User: The target is a DUF3572 domain-containing protein from Hyphomicrobiaceae: MSRLKPERITSDNAEAIALEALGFLADDPQRLSRFLSLTGMEPVHLRATAKTREFQDAVLEYMLGDESLLLMFCQDAGIDPMAIASAHALLNGNR

The starting nanobody is: QVQLQESGGGLVQPGGSLRLSCAASGRTFSHQAMGWFRQAPGKGREFVASIYRVIGLPDYTDSVKGRFTISRDNAKNTMYLQMNNLKPEDTATYYCARPGRFAPPGSVDGVDHWGQGTQVTVSS

How does it sit on the target?

Reply: With each chain numbered sequentially, the binder's CDR2 lays Y52 against target L19 and V54 against target L22 and G23, while its R53 and D59 form salt bridges to target D27 and K51. In CDR1, Q32 meets target E20 and G23. In CDR3, R101 pairs with target E20 and D76, and F102 nestles among target L4, I17, E20, A77 and I79. All structures and binding effects here are computed, and would need experiments to confirm them.

User: Is R53H+F102H in the binder likely to harm binding?

Reply: No, it is predicted to be neutral, so the starting design stays. Position 53 loses its salt bridge to target D27, while H102 hydrogen-bonds to target N13, E20 and A77. In CDR1, H31 gains contacts and Q32 loses them. Gains and losses may cancel.

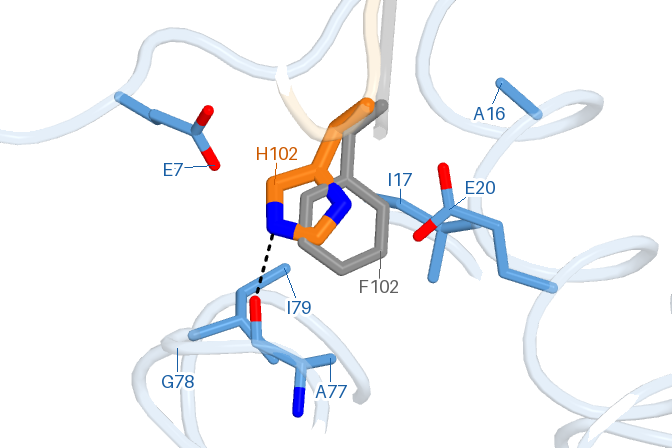
F102H, with the old side chain gray, the new one orange, and target residues including I17, E20 and A77 blue. Only one of the repeated predictions is pictured each time, with dashes for its possible hydrogen bonds; the text counts only contacts that most of the models share.

User: Would V54S+P58T strengthen the binder's grip?

Reply: Yes, predicted binding strengthens, making this the best design so far. S54 hydrogen-bonds to target D27 and the backbone of G23, which valine's side chain cannot do. T58 makes no lasting contact, so the hydroxyl is the likelier cause, though neither replacement is tested alone.

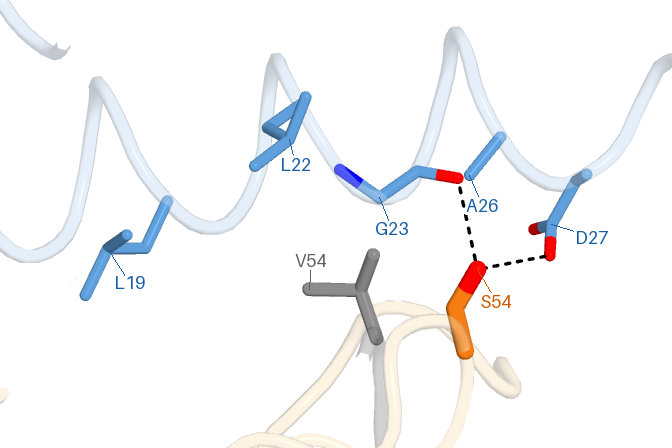
V54S beside target L22, G23 and D27.

User: Does G56V weaken or strengthen the association?

Reply: It weakens it greatly in the prediction, leaving no reliable pose. Binder G56 only grazes target R47, so the loop may need glycine's small size or backbone freedom.

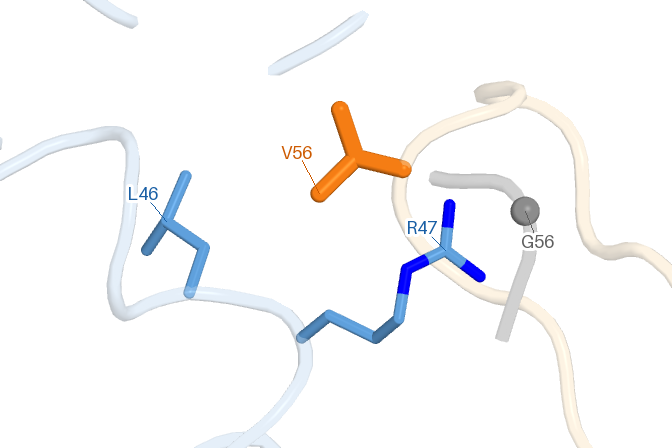
G56V near target L46 and R47.

User: Is S54V+D59L likely to be harmful?

Reply: Yes, weaker binding is expected. V54 touches target A26 but gives up serine's hydrogen bonds to G23 and D27. L59 still meets target K51, without the salt bridge. Both swap polar pairing for nonpolar contact, apparently a poor trade here.

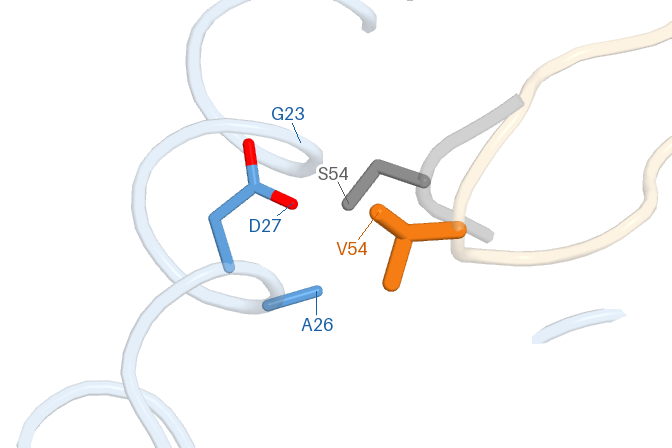
S54V beside target G23, A26 and D27.

User: Would H31Y+L57W tighten the grip?

Reply: No, the modelled grip weakens. Y31 loses histidine's contacts with target G23, F24 and D27. Where L57 spans target L19, A50 and K51, W57 reaches only K51, perhaps because its broad ring fits poorly. Either replacement could be responsible.

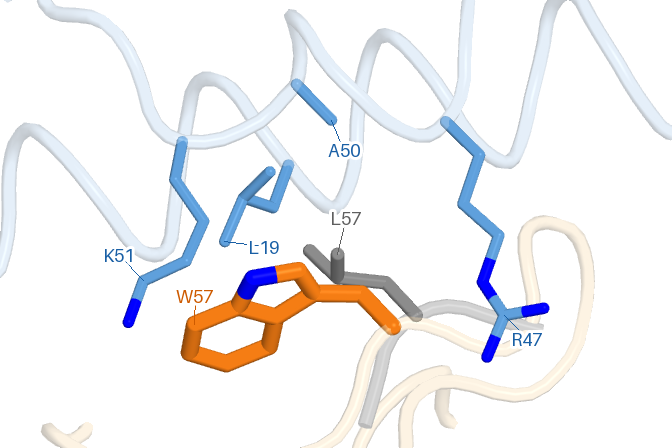
L57W among target L19, A50 and K51.

User: Does the H31N+R101Y mutant weaken or strengthen binding?

Reply: Neither, by prediction, and it is not kept. N31 loses the hydrogen bond to target D27, and Y101 stays against target A77 without arginine's salt bridge to E20. New backbone hydrogen bonds from binder A33 and F102 may compensate.

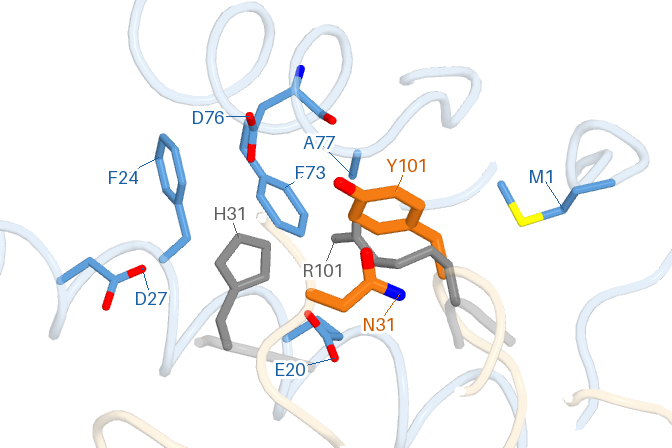
H31N+R101Y with target E20, F24, D27 and A77.

User: Is Y52G likely to hurt binding?

Reply: Yes, the predicted harm is large, and no dependable pose emerges. The binder's Y52 rests against target L19. Glycine removes that hydrophobic contact and may also loosen CDR2.

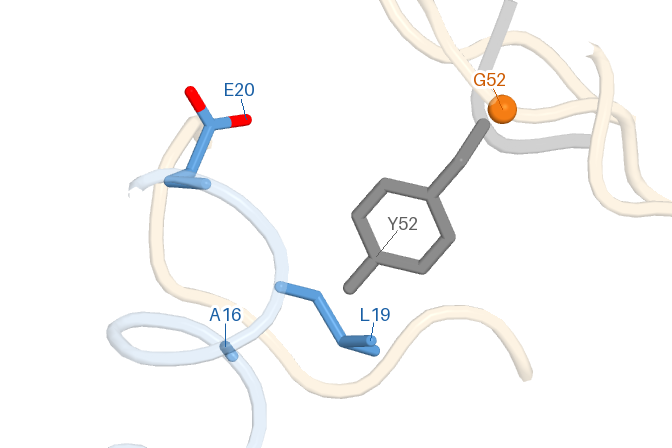
Y52G near target A16, L19 and E20.

User: Would G56L+G100K give a firmer hold?

Reply: No, the computed hold is weaker. L56 skims target R47 just as glycine does, and K100 loses only a faint touch on target E20. The contacts do not explain the decline.

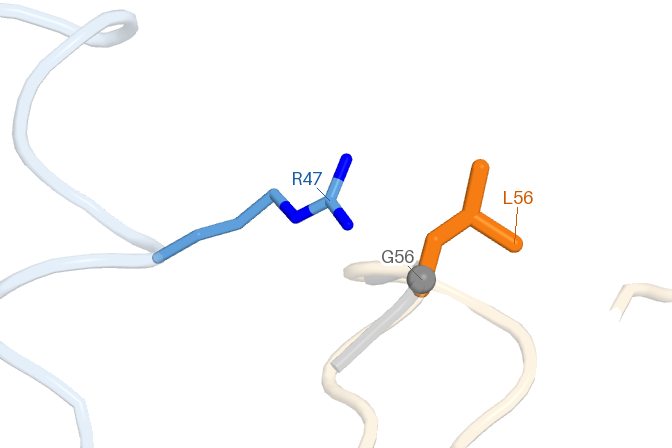
G56L next to target R47.

User: Does S54Y+F102L weaken or strengthen the association?

Reply: It is predicted to weaken it. Y54 leans on target A26 without serine's hydrogen bonds. L102 keeps target I17 and I79 but leaves L4, F73 and A77, and its backbone bond shifts from E20 to N13. The loss at binder position 54 echoes S54V, though the effects cannot be separated.

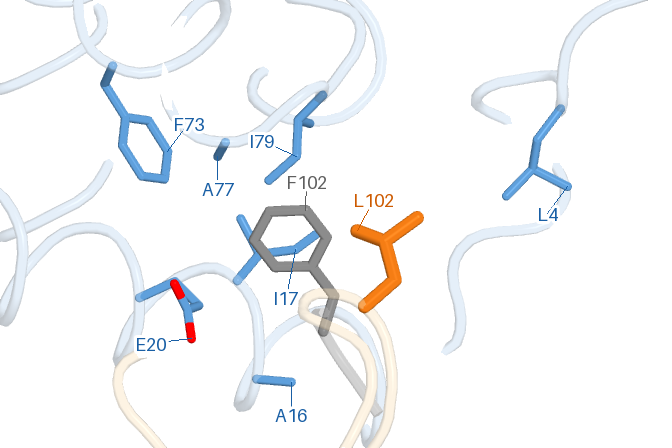
F102L among target L4, I17, F73, A77 and I79.

User: Is S30T+H31Q likely to be harmful?

Reply: No, it is modelled as neutral, and the best design so far stays. Both positions lose hydrogen bonds to target D27, while binder R101 gains one to the backbone of target D76. Those CDR1 bonds seem dispensable.

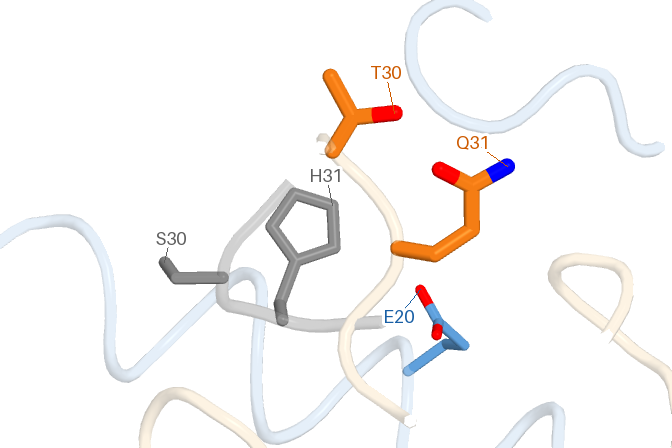
S30T+H31Q near target E20, with the old binder laid onto the new pose.

User: Would S30I+Y52N strengthen the grip?

Reply: No, the predicted grip is far weaker, with no trustworthy pose. The mutant removes the hydroxyl that bonds to target D27 and the ring that covers target L19. Given Y52G, losing the ring is the likelier cause.

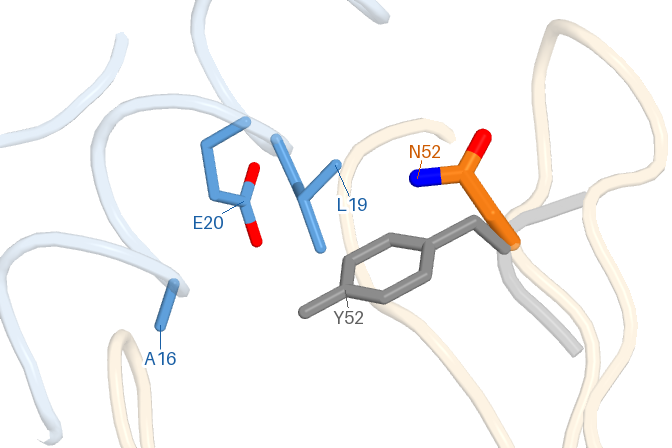
Y52N near target A16, L19 and E20.

User: Does L57G+G100N weaken or strengthen binding?

Reply: It sharply weakens computed binding, and the binder cannot be placed with confidence. G57 has no side chain to reach target L19, A50 and K51, while N100 adds bulk near target E20. Either could unsettle its loop.

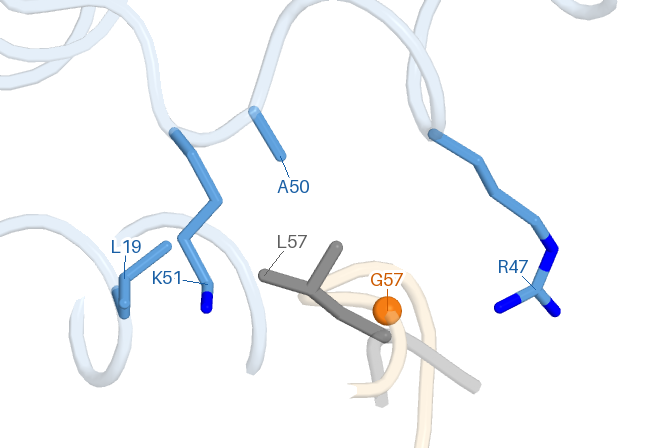
L57G among target L19, A50 and K51.

User: Is H31Y+A103R likely to harm binding?

Reply: No, it is predicted to help, and both replacements join V54S+P58T in the best design so far. Y31 gives up contacts with target G23, F24 and D27, and R103, like alanine, only brushes target A16. These contacts leave the gain unexplained.

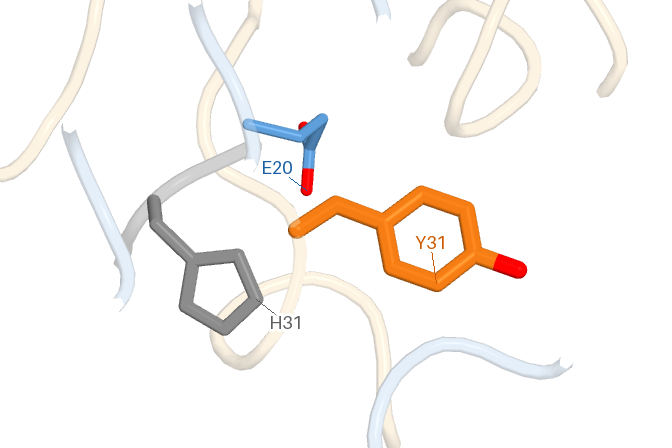
H31Y near target E20, with the old binder overlaid on the new pose.

User: Would F102G strengthen the hold on the target?

Reply: Yes, modelled binding strengthens, and the replacement is carried forward. The ring's packing against target L4, I17, A77 and I79 disappears, as does binder R101's salt bridge to target E20. However, G102 hydrogen-bonds through its backbone to target N13 and E20. Having no side chain may let the loop settle more comfortably against that helix.

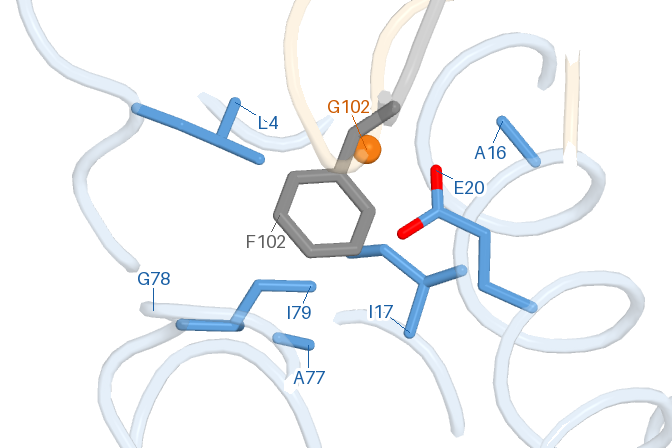
F102G among target L4, I17, E20 and I79.

User: Does Q32L weaken or strengthen the association?

Reply: It weakens the predicted association. L32 still touches target E20 but loses G23 and the hydrogen bond to D27, and binder R53 loses its salt bridge too. New contacts from binder S30 and Y31 apparently cannot make up for glutamine's amide.

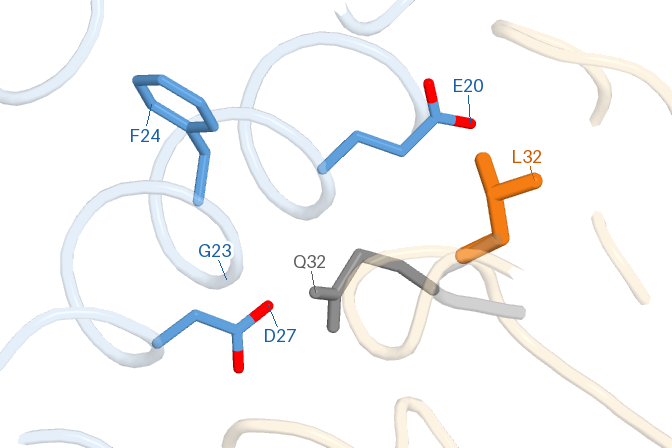
Q32L beside target E20, G23 and D27.

User: Is S54A+P104V likely to be harmful?

Reply: Yes, a large loss is predicted. A54 stays against target G23 but lacks the hydroxyl that bonds to it and to D27. V104 touches target D12 as proline does, though losing proline's rigidity may also cost something.

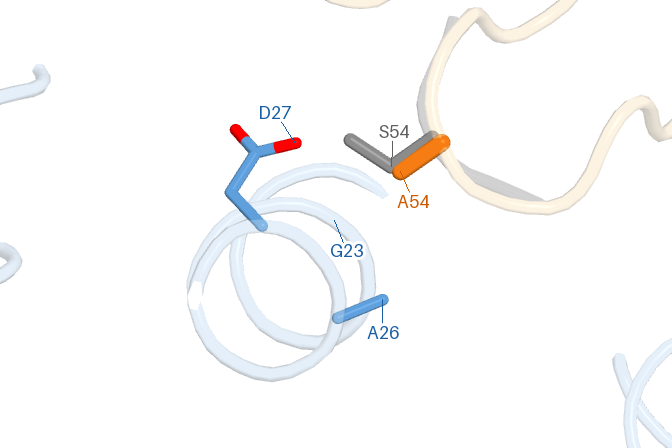
S54A beside target G23, A26 and D27.

User: Would R27K+G102L improve the grip?

Reply: No, the computed grip is much weaker. Binder position 27 makes no stable contact either way. L102 reaches target I17 and I79 but loses the backbone bond to E20, and binder Q32 loses its contacts. The added bulk may shift the loops.

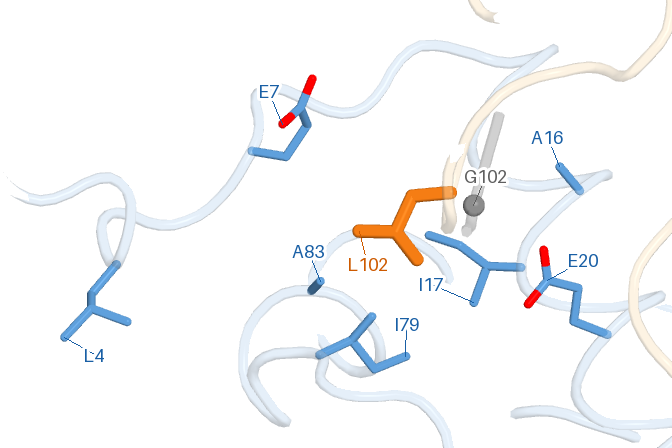
G102L among target I17, E20 and I79.

User: Does F29E+R101A weaken or strengthen binding?

Reply: It strengthens predicted binding and becomes the best design so far. Position 29 has no lasting target contact before or after. A101 keeps target I79 while shedding arginine's hydrogen bonds to the backbone of D76 and A77. The contacts offer no clear reason, and neither replacement can take sole credit.

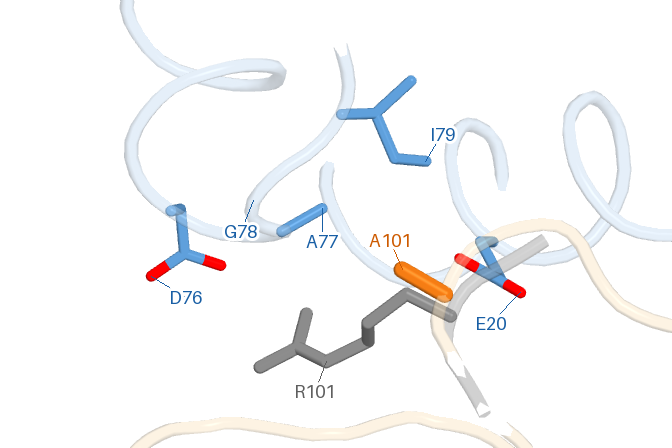
R101A near target D76, A77 and I79.

User: Is S30Y+G102Y likely to hurt binding?

Reply: Yes, severely, according to the prediction. Y30 lies against target D76. Y102 reaches target I17, I79, D80 and A83, yet loses the backbone bond to E20, and binder R103 lets go of target S2 and L4. As with leucine, extra bulk may displace CDR3.

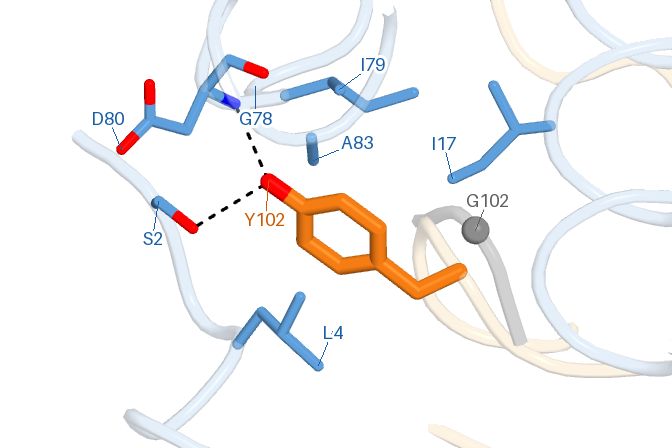
G102Y among target I17, I79, D80 and A83.

User: Which design is best overall?

Reply: The one carrying F29E+H31Y+V54S+P58T+R101A+F102G+A103R, which has a confidently modelled interface and is predicted to bind far better than the start. Its sequence is: QVQLQESGGGLVQPGGSLRLSCAASGRTESYQAMGWFRQAPGKGREFVASIYRSIGLTDYTDSVKGRFTISRDNAKNTMYLQMNNLKPEDTATYYCARPGAGRPPGSVDGVDHWGQGTQVTVSS

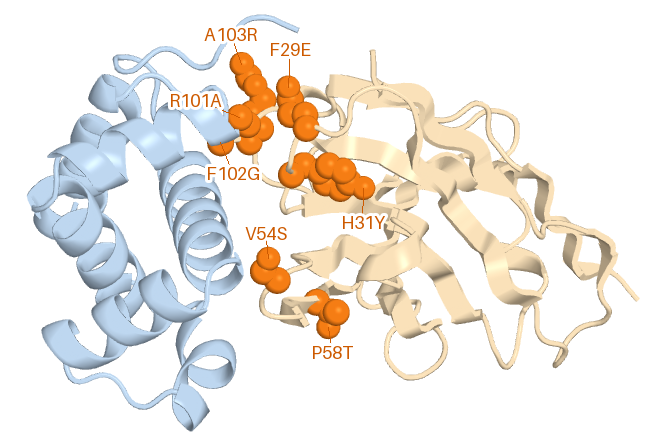
The whole final complex, with the target pale blue, the binder pale orange and side chains that differ from the start as orange spheres.

User: What does this target want from a binder?

Reply: The predictions favor polar partners around target D27: the binder's Q32 amide, R53 charge and small S54 hydroxyl. Nearby, they favor an aromatic Y52 and aliphatic I55 and L57 over target L19 and L22, with an acidic D59 facing target K51.

In CDR3 they favor glycine at 102, whose backbone bonds to target N13 and E20. Around it, binder A101 touches target I79, R103 reaches target M1, S2 and L4, and P104 meets target D12, although none of these three is tested alone. Binder position 31 appears fairly tolerant.

They disfavor stripping the ring from binder position 52, replacing G56 with a branched side chain, making 32 or 54 hydrophobic, and putting leucine or tyrosine at 102, though much of that evidence comes from paired replacements. A larger side chain that touches more of this target is often a poor trade when it costs a well-placed hydrogen bond.